The binder is modelled against a mostly helical surface of the flagellar protein FliS from Bacillales, where leucine, methionine and aromatic side chains lie among charged and polar ones. The starting design is a 64-residue minibinder with three helices and no dependable predicted placement on that surface. All structures and binding outcomes described here come from computation rather than measurement.

Target sequence: MAIINPYQTYQQNSVMTASPQELTLMLYSGSVKFIKIAKRAMNDKNFQEKNTNIIKAQNIILELRSTLNSDIDMSTGLEQMYEYMYSRLLEANMKNDLEALEEVETLMTDMRNTWKQAMALARKN

Starting binder sequence: MKTLSEWIREEFGENAAKDAELIEEALEALPNAKEGNAEFDRQFKEKAGMSVAEYMLIATSLNQ

Each candidate is made from the best design so far, the incumbent, and is compared with it.

If the binder undergoes W7A, its complex with the target is predicted to form about as readily. A large indole in the first helix shrinks to a methyl group, but neither version docks reliably enough to assign contacts. The starting design remains the incumbent.

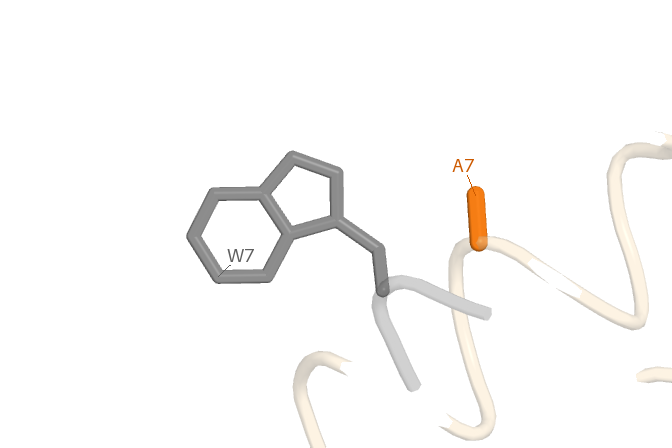
W7A, with the old side chain in gray overlaid on the new pose and the new one in orange; target residues, blue in other close-ups, are too distant to appear. Dashes in these pictures mark polar contacts in a single prediction; only those that persist from model to model count as bonds in the text.

The binder is changed by F12M, E21K and F44E, and the expected result is impaired binding. The first two helices each lose an aromatic ring, and a charge on the second is reversed. With the placement still uncertain, no single substitution can be blamed.

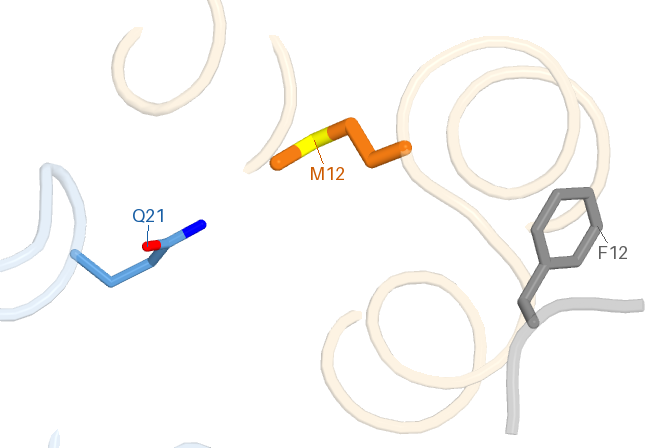
F12M overlaid on the new pose, near target Q21.

When V52M is applied, contact with the target is predicted to weaken. A compact, branched side chain in the third helix becomes longer and more flexible, though no trustworthy contacts show why this is unfavorable.

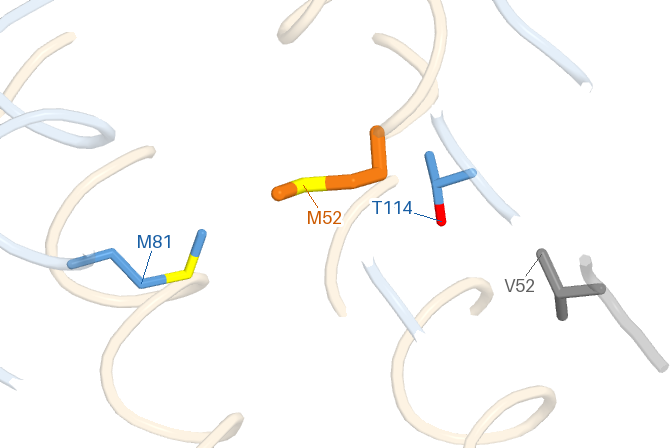
V52M overlaid on the new pose, with target M81 and T114.

With A26I, K34R and F40W in place, the binder underperforms the incumbent in the predictions. All three enlarge side chains in the second helix while broadly keeping their character, and the added bulk yields no defined binding mode.

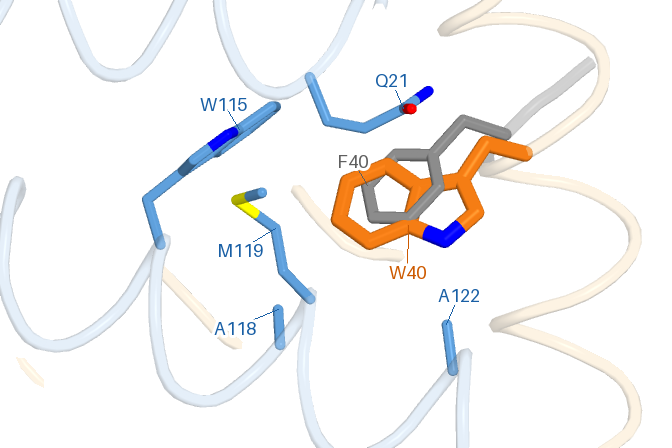
F40W with target Q21, W115, A118, M119 and A122.

The F40R variant is expected to bind the target worse. It puts a positive charge in place of a nonpolar ring in the second helix. The position may prefer a hydrophobic residue, but the docking is too uncertain to confirm this.

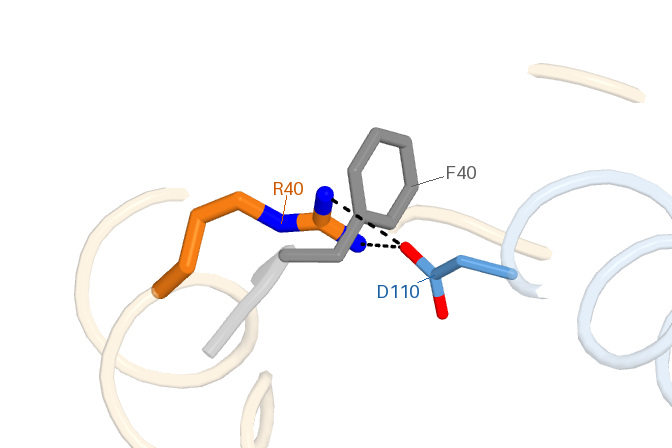
F40R overlaid on the new pose, near target D110.

Applied to the incumbent, E25A, A26V and F40I together disfavor predicted binding. The second helix loses an acid and a ring and gains two β-branched residues, which generally suit helices less well. Their separate effects are unknown, and the placement stays unresolved.

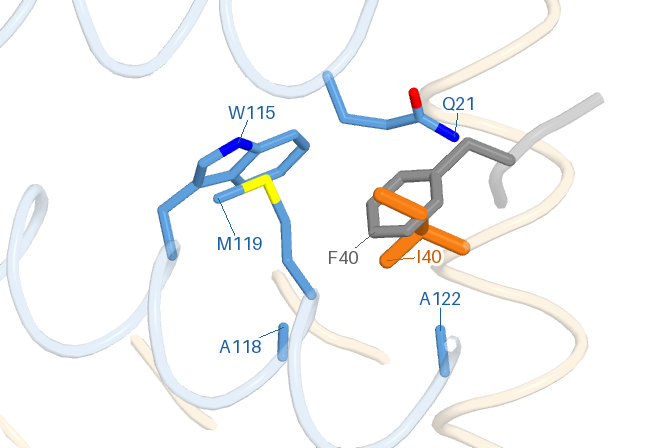
F40I with target Q21, W115, A118, M119 and A122.

If the binder undergoes M56V, the complex is expected to form about as readily as before. Shortening this hydrophobic side chain in the third helix does not settle the binder, and the substitution is not kept.

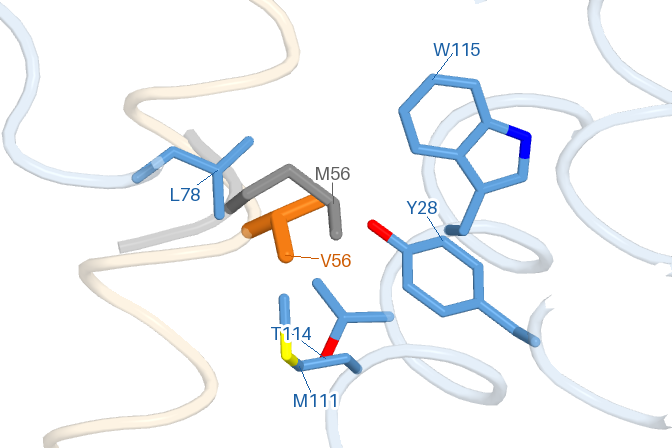
M56V with target Y28, L78, M111, T114 and W115.

The binder is changed by W7G, with essentially no net effect on computed binding. As with alanine, removing the indole from the first helix costs little in a design that has no defined interface. The tryptophan stays.

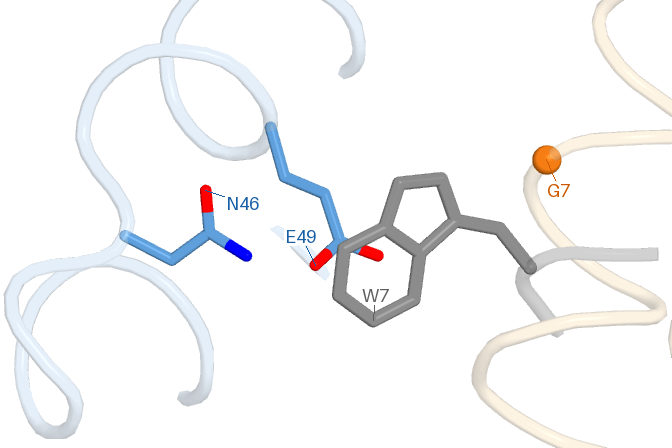
W7G with target N46 and E49.

When L27V is applied, association with the target is expected to weaken. Valine shortens the reach of this second-helix residue and has a lower helix propensity than leucine. Either could matter, and there are no reliable contacts to decide between them.

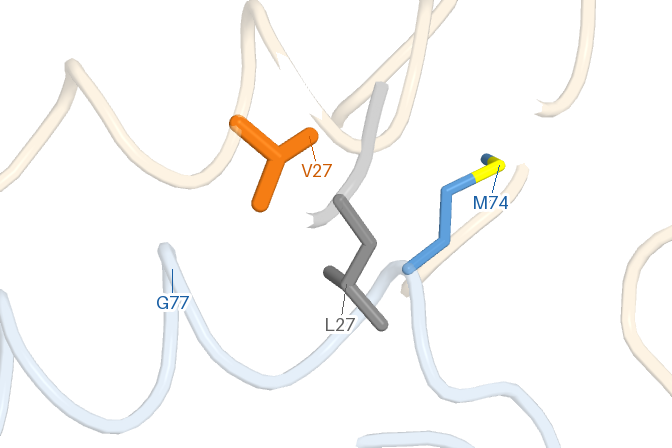
L27V overlaid on the new pose, with target M74 and G77.

With L30N in place, the candidate falls behind the incumbent in modelled binding. A polar amide replaces a hydrophobic group one turn further along the same helix. Nonpolar bulk may be useful here, although neither design is placed with confidence.

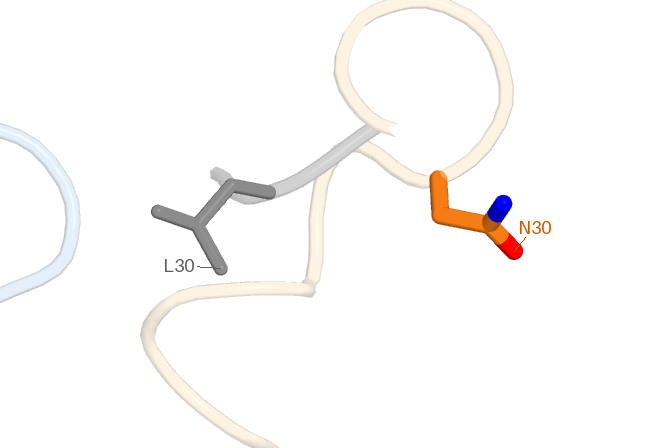
L30N overlaid on the new pose, with no target residue close enough to be drawn.

The variant carrying I23D, E24D and Y55F is predicted to bind worse. In the second helix, a hydrophobic residue becomes acidic and its acidic neighbor shortens, while the third helix loses a hydroxyl. The docking remains ambiguous and offers no explanation.

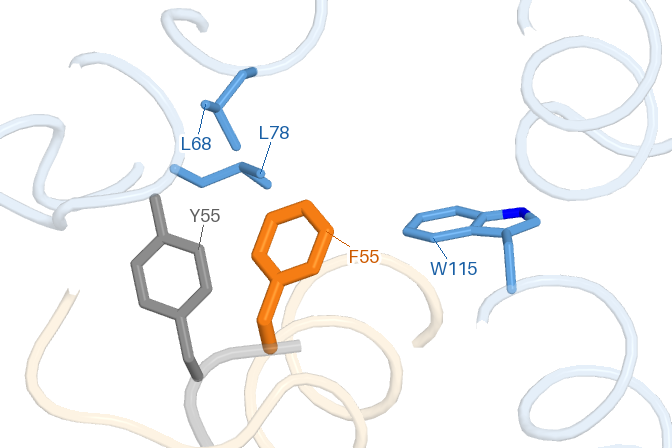
Y55F overlaid on the new pose, with target L68, L78 and W115.

Applied to the incumbent, which is still the starting design, A20D strongly favors predicted binding. The binder now adopts a well-defined placement, in which D20 on its second helix forms a salt bridge with target K33 and rests against target F34. Alanine cannot pair with a lysine, so the new carboxylate plausibly fixes the register of the helix and lets existing hydrophobic residues meet the target. This candidate becomes the incumbent.

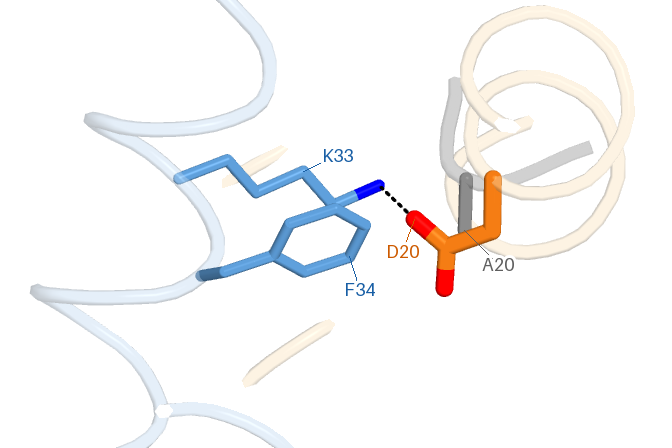
A20D with target K33 and F34.

If the binder undergoes E25A, its complex is predicted to form about as readily. In the second helix, E25 lies against target V15, whereas alanine finds no steady partner. Binder K34 also leaves target T67, and binder G36 and N37 lose hydrogen bonds to target Q21. These contacts appear dispensable, but removing them brings no gain, and E25 is retained.

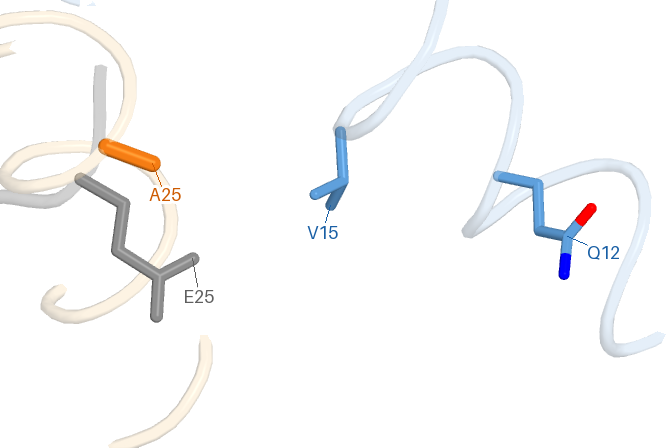
E25A with target Q12 and V15.

The binder is changed by K2W, and what follows is impaired binding in the model. K2, in the N-terminal loop, makes a backbone hydrogen bond to target R40, while the tryptophan instead meets target Y10. Binder L4 leaves target I37, R40 and E49 for target E22, and binder I8 reaches target M26. The ring may draw this end of the binder into a less favorable position.

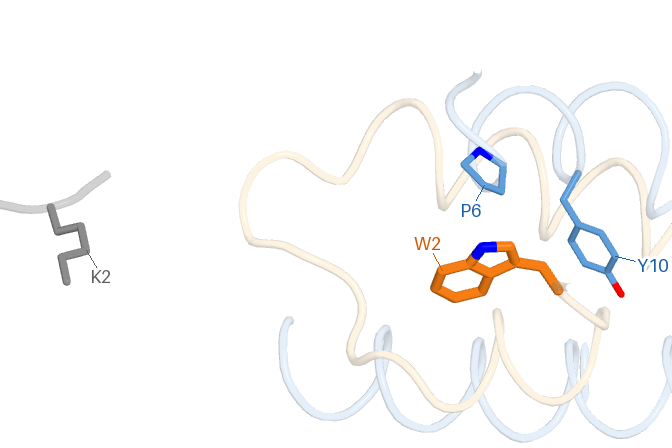
K2W overlaid on the new pose, with target P6 and Y10.

When E25L, P31Y and Y55N are applied, contact with the target is predicted to weaken sharply. In the incumbent, binder E25 and P31 on the second helix meet target V15 and E63, respectively. Binder Y55 on the third covers target T114 and A118 and hydrogen-bonds to target Q117. The candidate has no dependable placement at all. Losing the ring at binder position 55 or crowding position 31 could contribute, but neither is tested alone.

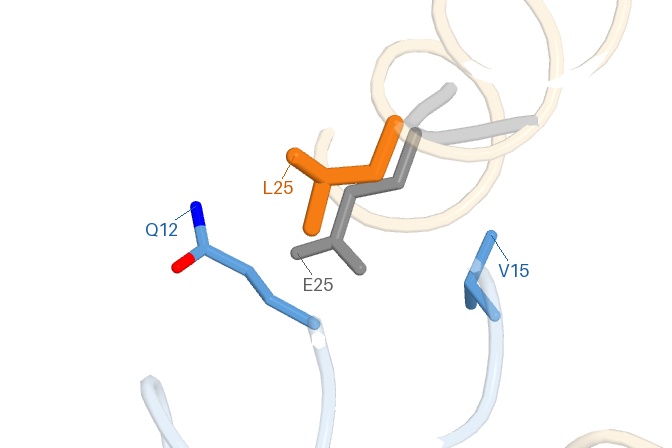
E25L with target Q12 and V15.

With L22S, E25M and K34L in place, the binder is expected to underperform the incumbent by a wide margin. Along its second helix, S22 keeps the leucine's contact with target Q11 but not with V15, while M25 extends from target V15 to Q12 and M16. Binder L34 still touches target T67 but cannot make the lysine's hydrogen bond to the backbone of target S66.

Elsewhere, binder K18 gains hydrogen bonds to target S14 and K33, and binder D20 pairs with target K56, but the binder's N-terminal region loses contacts with target I37, R40 and E49. The gains apparently fail to offset the losses, and the responsible substitution is not isolated.

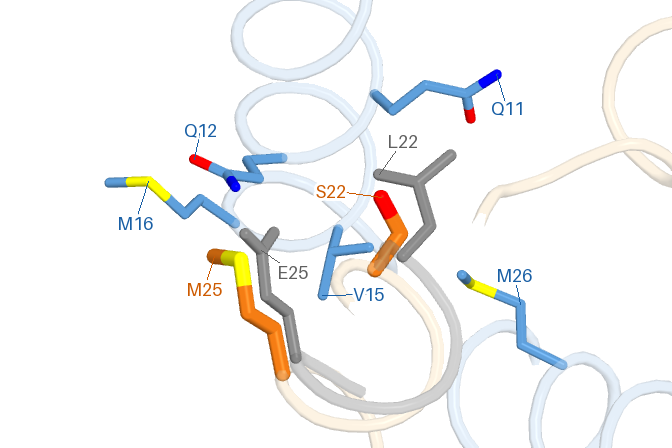
E25M and L22S with target Q11, Q12, V15, M16 and M26.

The K18E, L30Y and T60L variant is predicted to bind the target better. On the second helix, Y30 keeps the leucine's contacts with target L27, E63, L64 and T67, reaches target L23 and T24, and hydrogen-bonds to T24. A ring tipped with a hydroxyl suits this mixture of nonpolar and polar groups. On the third helix, T60 only grazes target M81 and M111, whereas L60 sits against both and against target D110. Binder position 18 just brushes target Q11 with either charge.

Binder D20 also gains a salt bridge with target K56, and binder K34 engages target N69, while binder L4 and W7 withdraw from target I37 and L4 also from target E49. Fuller packing at positions 30 and 60 is a reasonable explanation, though the credit belongs to the set. All three substitutions are carried forward.

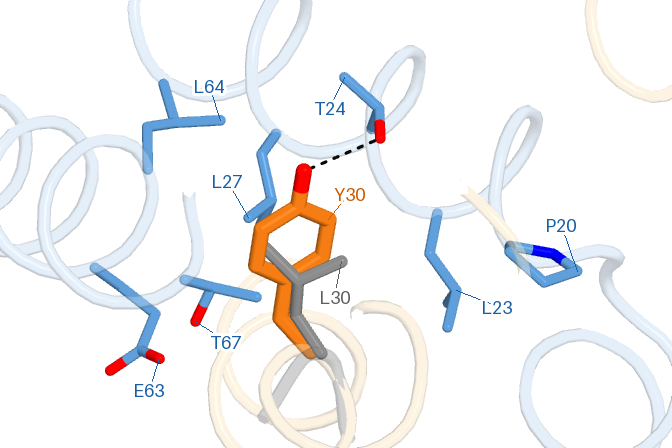
L30Y with target L23, T24, L27, E63, L64 and T67.

Applied to this incumbent, I23S, E25A and K34Q strongly disfavor computed binding. All lie in the second helix. Binder I23 fits against target G30 and F34, where glycine leaves room for a bulky neighbor, and serine only skims that surface. Binder A25 hardly reaches target V15, and Q34 gives up the lysine's contacts with target T67 and N69.

Binder E24 gains a salt bridge with target K56, but binder F40 parts from target A118, and binder K45 and S51 lose their bonds to target D73. Since E25A alone is neutral in the previous incumbent, I23S, K34Q or the combination is the likelier cause. None of the three is kept.

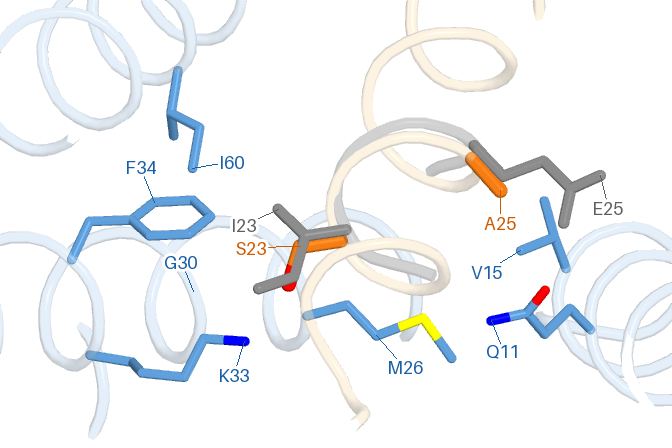
I23S and E25A with target V15, M26, G30, K33 and F34.

If the binder undergoes N37L, its complex with the target is predicted to form more readily. On the second helix, N37 touches target P20 and W115 and hydrogen-bonds to target T24, while leucine retains only P20. Binder D20 also loses target F34 and K56, and binder F40 loses target A118, so the contacts do not explain the gain. Leucine may stabilize the helix, or cost less to bury beside a proline than an amide does. The substitution is kept.

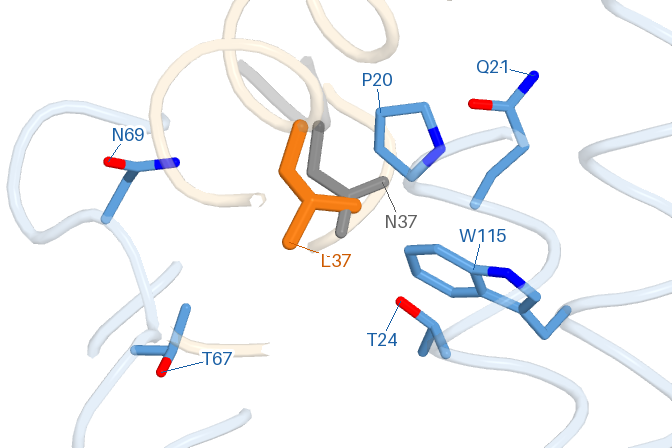
N37L with target P20, Q21, T24, T67, N69 and W115.

The best design overall carries K18E, A20D, L30Y, N37L and T60L. Its interface is modelled with confidence, and it is predicted to bind far better than the starting design.

Final binder sequence: MKTLSEWIREEFGENAAEDDELIEEALEAYPNAKEGLAEFDRQFKEKAGMSVAEYMLIALSLNQ

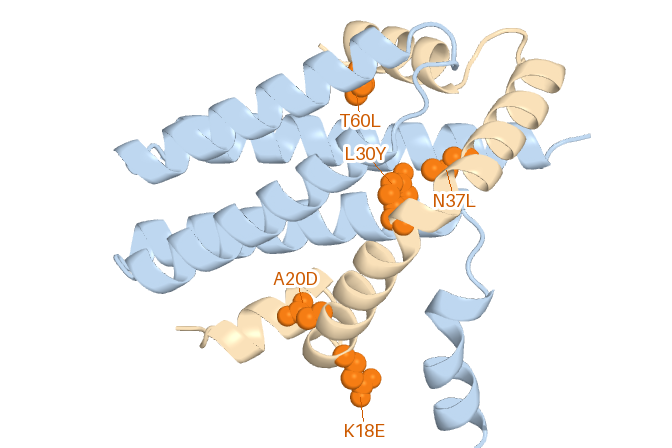
The final complex, with the target in pale blue, the binder in pale orange and the side chains that differ from the start as orange spheres.

Against this surface, the predictions most clearly favor aspartate at binder position 20, opposite target K33. Further along the second helix, they favor substantial, largely nonpolar side chains: binder I23 against target G30 and F34, binder L27 against target L27 and I60, binder Y30 among target L23, L27 and L64 with a hydrogen bond to T24, binder L37 beside target P20, and binder F40 against target W115 and M119. On the third helix, binder Y55, M56 and L60 cover the target stretch from D110 to L121. Support for I23, Y30, Y55 and L60 as the preferred residues comes mainly from combined substitutions.

Polar interactions complete the favored interface, with binder K2 bonding through its backbone to target R40, binder E11 pairing with target K36, binder E18 bonding to target Q11, binder K34 lying along target T67 and N69, and binder K45 pairing with target D73. Binder position 25 tolerates alanine on its own. The predictions argue against tryptophan at position 2, valine at 27, asparagine at 30, arginine at 40 and methionine at 52, although all but the first are judged without a defined placement. The largest predicted losses come from combinations that put a small polar residue in place of binder L22, I23 or Y55.